Researcher: Which surface does this 73-residue minibinder cover on its target, an Ig-like C2-type domain of human Fc receptor-like protein 3?

Target: PKAVLLLNPPWSTAFKGEKVALICSSISHSLAQGDTYWYHDEKLLKIKHDKIQITEPGNYQCKTRGSSLSDAVHVEFS

Starting binder: DRFMRNARIVLKDAKNPRAEFNIAYRYREKLSGISADSPEFKRLLAELMAELIKEGASPDDADDVAFLIAEAQ

Here is the predicted structure of the unmutated complex.
């Protein structure tokens, strides 16, 4: 099953200087603790937490072991 | 391709980046067509990580490369 990438706050445009929380949810993660992998514009990030804060705009995806890659979520700051 | 780009990024600051990338590429080829759930896949990923560490990769970088290979399947 595909991981689900959620925004907090849930709207896709944040104010300049604000941090956006990204949350990666999947069935495999909730059943067993494991690393979460994050892509920003196709590049693997070094962060392994299931919840991260970002300040860079772009397309984000996440995955856990046992899930497929999430749909991309585009984040903008204005 | 996503594997090639990200493997280069992961290994660019490694002790022996060309040699470590070549190891990663060889194991991507070895693992092609093998089920990610199989014991053989898991064993070969462990061999990959050991070879990378022997060549000078950090454990974190070895884990990232293993993830990238599993993703490429």
């Amino acid at each position: 099953p595909k991981a689900v990438l959620l925004l907090n706050p849930p709207w896709s445009t944040a104010f300049k200087g604000e941090k956006v929380a990204l949350i990666c949810s999947s069935i495999s993660h909730s059943l067993a603790q494991g690393d979460t992998y994050w892509y920003h514009d196709e590049k693997l990030l070094k962060i392994k937490h299931d919840k991260i804060q970002i300040t860079e705009p772009g397309n984000y995806q996440c995955k856990t072991r046992g899930s497929s890659l999430s749909d991309a979520v585009h984040v903008e700051f204005s | 391709d996503r594997f090639m780009r990200n493997a280069r990024i992961v290994l660019k600051d490694a002790k022996n980046p060309r040699a470590e990338f070549n190891i990663a590429y060889r194991y991507r080829e070895k693992l092609s067509g093998i089920s990610a759930d199989s014991p053989e896949f898991k064993r070969l990923l462990a061999e990959l990580m050991a070879e990378l560490i022997k060549e000078g990769a950090s454990p974190d970088d070895a884990d990232d490369v293993a993830f990238l290979i599993a993703e490429a399947q």

Modeller: It covers target strand residues Y37, Y39, Q61 and K63 and neighbouring loop residues, including E42, K43, L44, K46 and K48, using its helices 1 and 4. All structures and binding outcomes here are computed predictions, not measurements. Each variant is compared with the template, the best design up to that point.

Researcher: Is F67→Y/L68→I worth making in the binder?

Modeller: Probably not; binding is predicted to fall sharply. Both positions lie in helix 4, where F67 rests against target Y37, Y39, L44 and K63, and L68 against target L44. The variant has no reliable placement on the target. An added hydroxyl or a shifted branch might disturb this packing, but their effects cannot be separated.

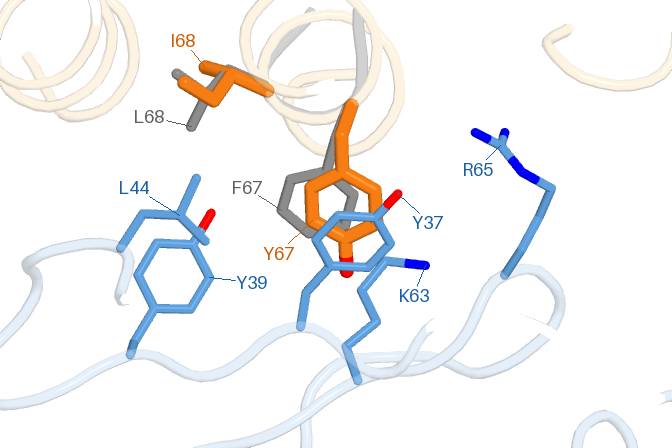
F67→Y/L68→I laid onto the template's pose, with old side chains gray, new ones orange, and target Y37, Y39, L44, K63 and R65 blue. The close-ups each come from a single predicted structure, whose polar contacts are dashed; some don't hold up in repeat predictions, and the text doesn't count them.

Researcher: Should D61→E be adopted or avoided?

Modeller: Avoided, as predicted binding drops. D61, in helix 4, forms a salt bridge with target K46. Glutamate keeps the charge but adds a methylene, so reach may matter, though the variant's pose is too uncertain to tell.

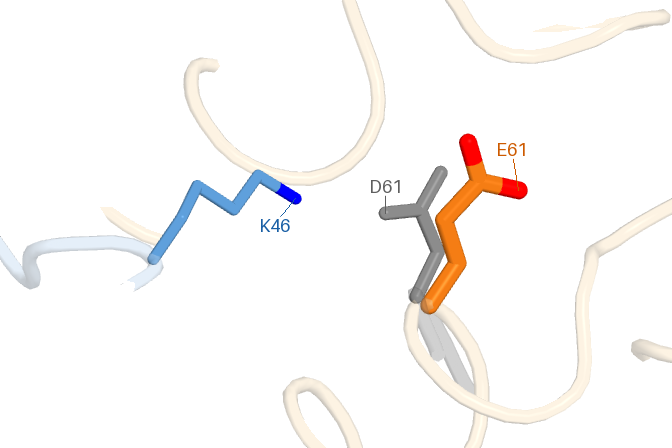
D61→E beside target K46.

Researcher: Is D64→E an improvement over the template?

Modeller: No, it is a predicted step backward. On helix 4, D64 lies against target L44 and pairs with both K46 and K48. No dependable complex emerges with glutamate; the shorter acid probably fits better between those lysines.

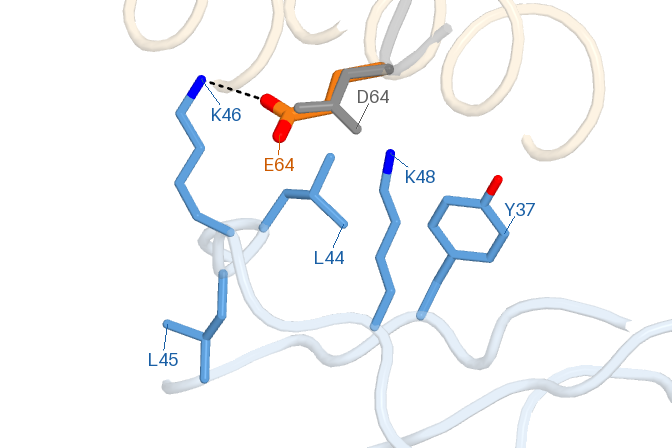
D64→E with target Y37, L44, L45, K46 and K48.

Researcher: How does R2→Y/N6→I affect recognition of the target?

Modeller: Predicted recognition is badly compromised. In helix 1, R2 leans on target Y39, pairs with E42 and hydrogen-bonds to Q61. Binder N6 touches target K43 and hydrogen-bonds to the backbone of E42 and L44. Tyrosine lacks the charge and isoleucine the amide, so either could explain why the variant finds no clear pose.

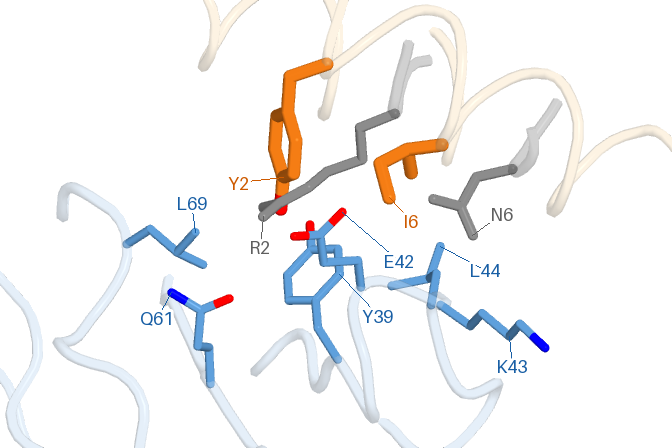
R2→Y/N6→I with target Y39, E42, K43, L44, Q61 and L69.

Researcher: Does N6→W leave binding unchanged?

Modeller: No, computed binding goes far down, and the docking becomes uncertain. The small amide of N6 can both donate and accept hydrogen bonds along the target's backbone, a role that a bulky indole presumably cannot fill.

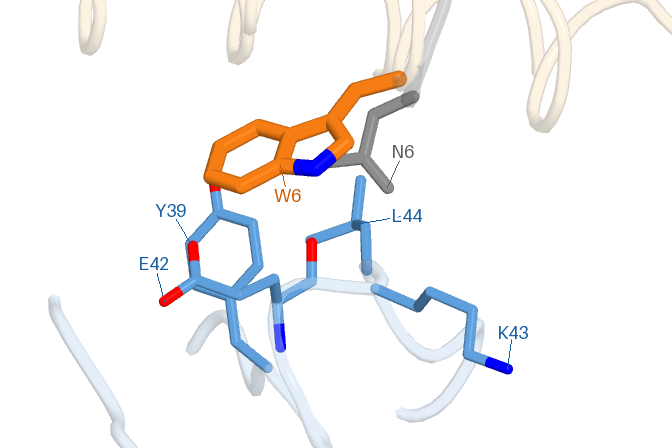
N6→W laid onto the template's pose, near target Y39, E42, K43 and L44.

Researcher: What about D64→I/F67→L: worth it?

Modeller: Probably not; a large loss of binding is predicted. The pair removes the acid that engages target K46 and K48 and the ring that meets target Y37 and Y39. No trustworthy pose shows what takes their place.

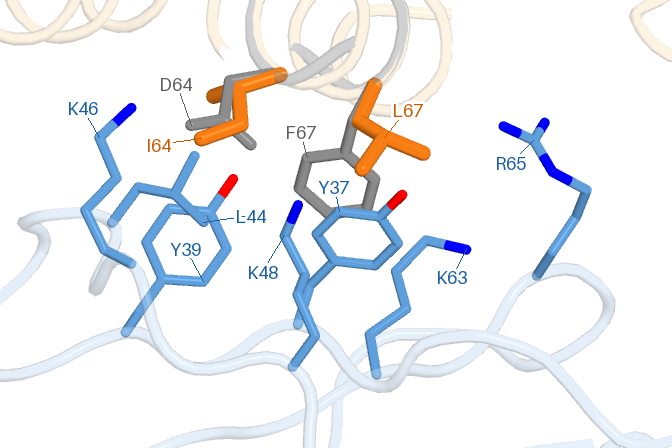
D64→I/F67→L laid onto the template's pose, with target Y37, Y39, L44, K46, K48, K63 and R65.

Researcher: Should F67→L alone be taken or left?

Modeller: Left: modelled binding drops steeply even with D64 intact, and the placement is again unreliable. Leucine is hydrophobic too, which suggests that the target's tyrosines call for the size and flat face of phenylalanine.

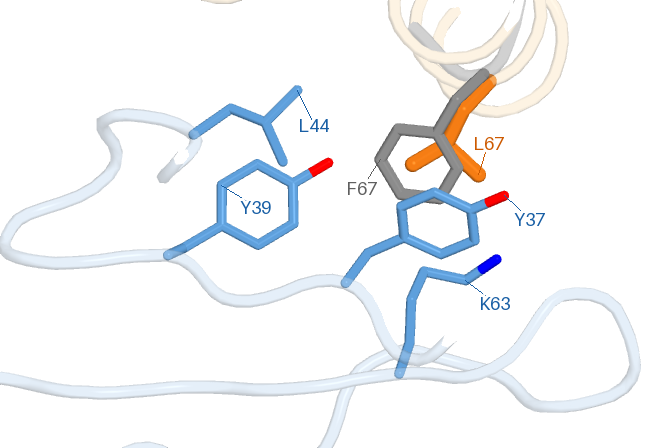
F67→L with target Y37, Y39, L44 and K63.

Researcher: Does F67→D improve on the template?

Modeller: No, predicted binding is weaker. Aspartate gives up the ring's packing, yet costs less than leucine. Nearby target lysines might partly compensate by attracting the acid, but without a credible pose the contacts cannot explain the difference.

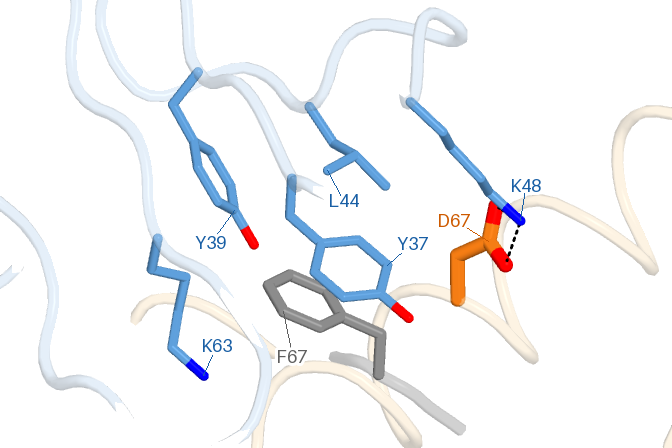
F67→D with target Y37, Y39, L44, K48 and K63.

Researcher: What does E71→D do to recognition?

Modeller: Recognition is predicted to improve, and this variant becomes the template. E71, in helix 4, touches target K63 and forms a salt bridge with it. D71 keeps the bridge while contacting and hydrogen-bonding to target Y39, which binder L68 now reaches too. The shorter acid may let the helix settle closer.

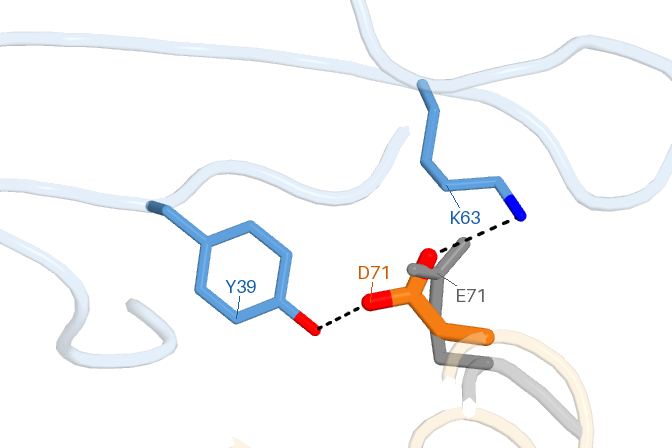
E71→D with target Y39 and K63.

Researcher: Does binding stay the same with R5→Y/D61→E?

Modeller: No, it is expected to go down. In this template, R5 of helix 1 pairs with target E42; Y5 lies against target K43 instead. E61 loses the bridge to target K46. Binder D63 also loses its bonds to target Y37 and K48, along with its closeness to D35. The lost polar bonds plausibly outweigh the new packing, but R5→Y is not isolated.

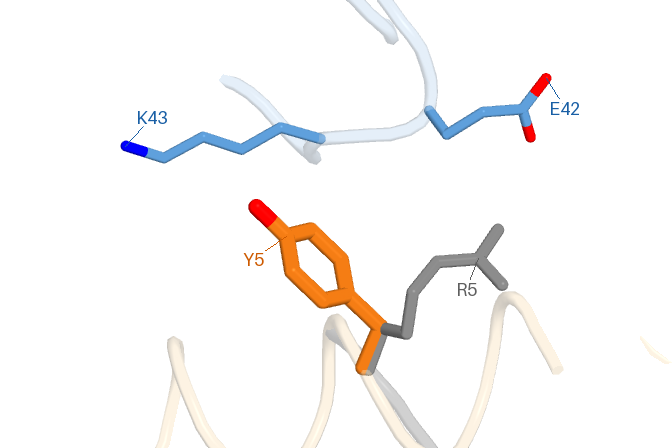
R5→Y with target E42 and K43.

Researcher: Would I9→V/D60→R be worthwhile?

Modeller: Probably not; predicted binding falls heavily, leaving no settled pose. I9 in helix 1 touches target K43, while D60 in helix 4 pairs with target K46 and K48. Valine offers less reach, and arginine would bring positive charge toward those lysines. Either could contribute.

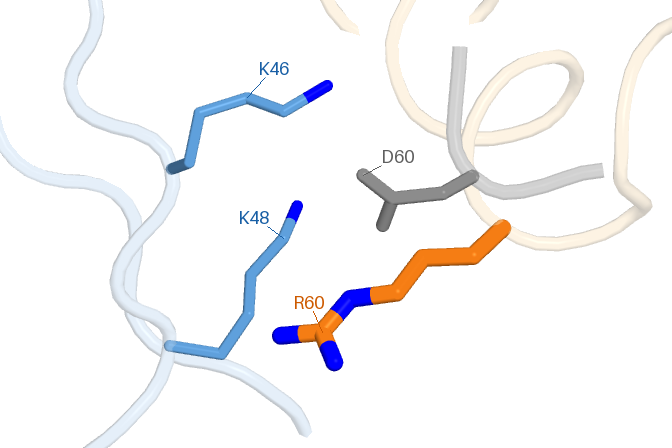
D60→R with target K46 and K48.

Researcher: Is L31→V one to use or avoid?

Modeller: It is about neutral for predicted binding, so the template stays. Neither side chain at this helix 2 position makes lasting contact with the target.

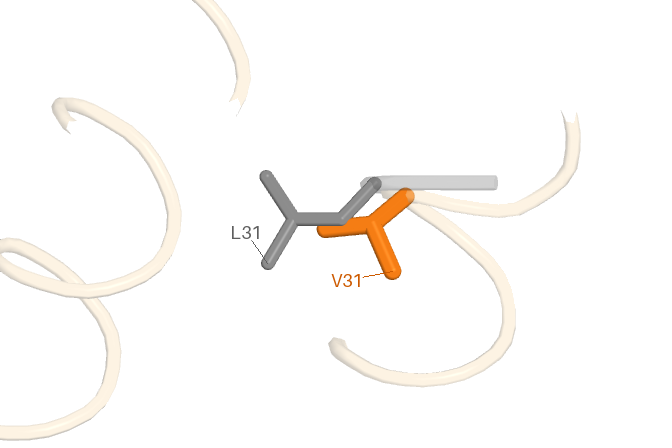
L31→V, with no target residue close enough to draw.

Researcher: Is D71→T an improvement?

Modeller: No, it is a large step backward in predicted binding, with no convincing pose. Threonine can hydrogen-bond, but it is branched and uncharged. It probably cannot engage target Y39 and K63 together as aspartate does, whereas even glutamate supplies the salt bridge.

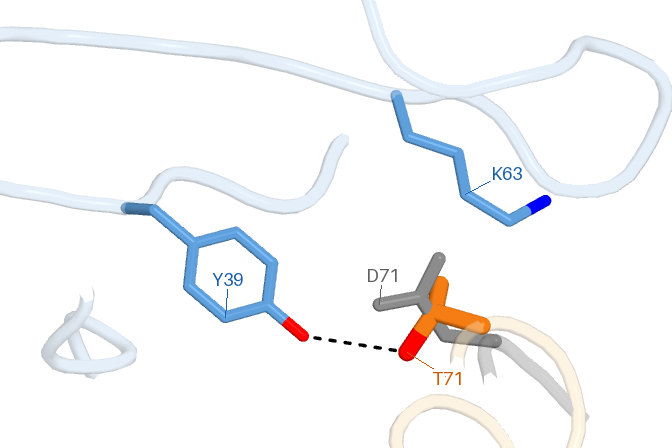
D71→T with target Y39 and K63.

Researcher: How does recognition fare with A70→E?

Modeller: It improves in the prediction, and E70 joins the template. A70, in helix 4, has no stable target contact. Glutamate has the length and charge to lie along target R65 and form a salt bridge, extending the interface. Binder D71 also gains packing against target K63.

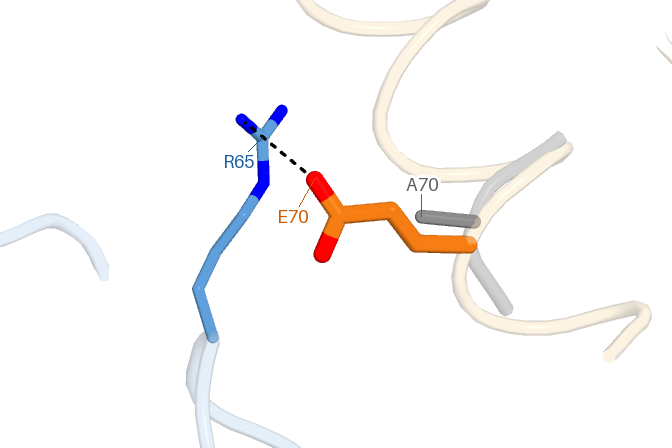
A70→E beside target R65.

Researcher: Does Y25→K/L31→V leave binding unchanged?

Modeller: No, predicted binding goes up, and both replacements are carried forward. Neither helix 2 position holds a target contact before or after, but binder E70 gains a salt bridge with target K63 and a hydrogen bond to the backbone of G66. The effect seems indirect, and the contacts do not reveal its route. L31→V alone is neutral on an earlier template, which points to Y25→K or the combination.

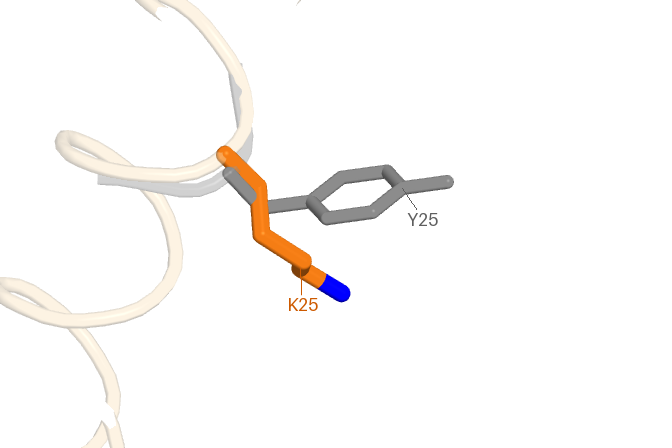
Y25→K, with no target residue close enough to draw.

Researcher: Is the binder replacement D63→K worth it?

Modeller: Probably not; binding is predicted to fall. D63, in helix 4, sits near the like charge of target D35, but hydrogen-bonds to target Y37 and holds R65 through a salt bridge and a backbone hydrogen bond. Lysine trades these for a bridge to D35, and binder F67 loses contact with target R65. Relieving the repulsion apparently does not repay the lost network.

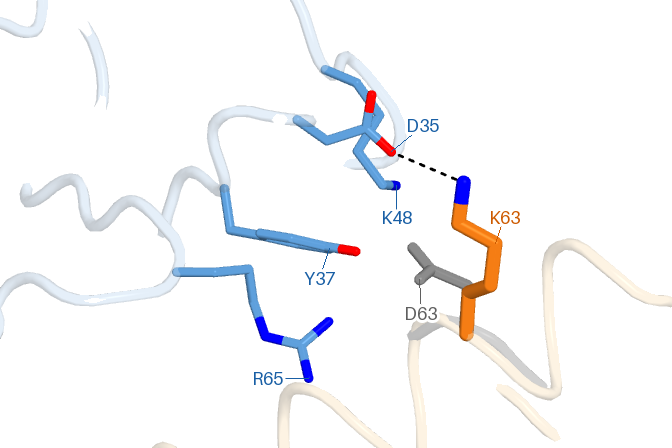
D63→K with target D35, Y37, K48 and R65.

Researcher: Should I34→L be adopted or avoided?

Modeller: Predicted binding is about the same, so the template keeps I34. Neither isomer in this binder loop steadily touches the target.

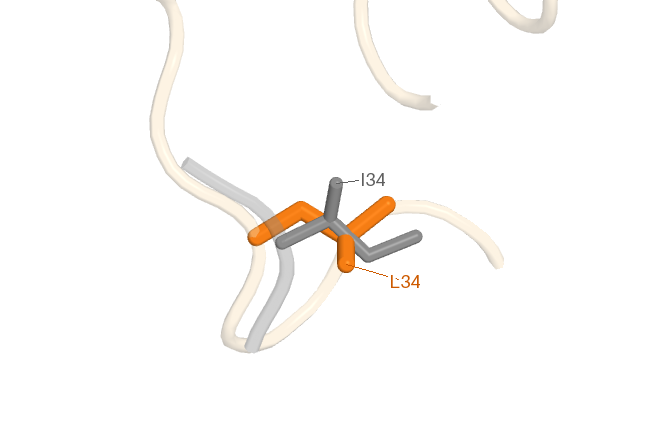
I34→L, with no target residue close enough to draw.

Researcher: Which design ranks best overall?

Modeller: The one carrying Y25→K/L31→V/A70→E/E71→D. It is predicted to bind far better than the start, and its interface is modelled with confidence.

Its sequence: DRFMRNARIVLKDAKNPRAEFNIAKRYREKVSGISADSPEFKRLLAELMAELIKEGASPDDADDVAFLIEDAQ

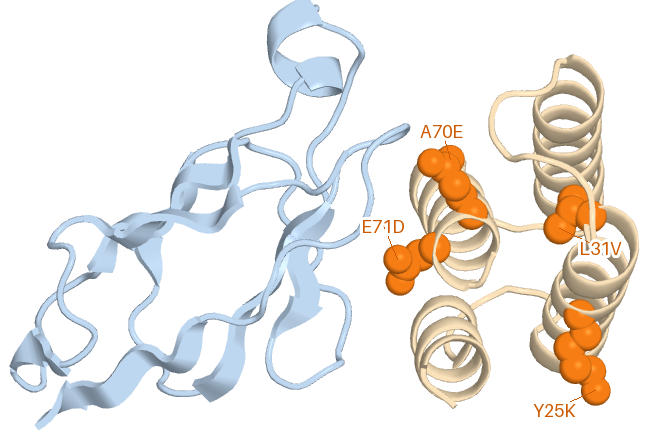
The final complex, with the target pale blue, the binder pale orange, and Y25→K/L31→V/A70→E/E71→D as orange spheres.

Researcher: What does this target want from a binder?

Modeller: The predictions favor a hydrophobic centre on helix 4 surrounded by acids. Binder F67 covers target Y37, Y39 and L44, with L68 alongside. Short aspartates suit binder positions 61 and 64, facing the target's K46 and K48 region; 63, facing Y37 and R65; and 71, facing Y39 and K63. A longer glutamate at 70 reaches target K63, R65 and G66. On helix 1, they favor the small amide of N6 against the target's backbone; R2 and I9 make contacts beside it, though neither is varied alone.

They argue against giving up the ring at 67, placing bulk at 6, lengthening the acids at 61, 64 or 71, removing the charge at 71, or reversing it at 63.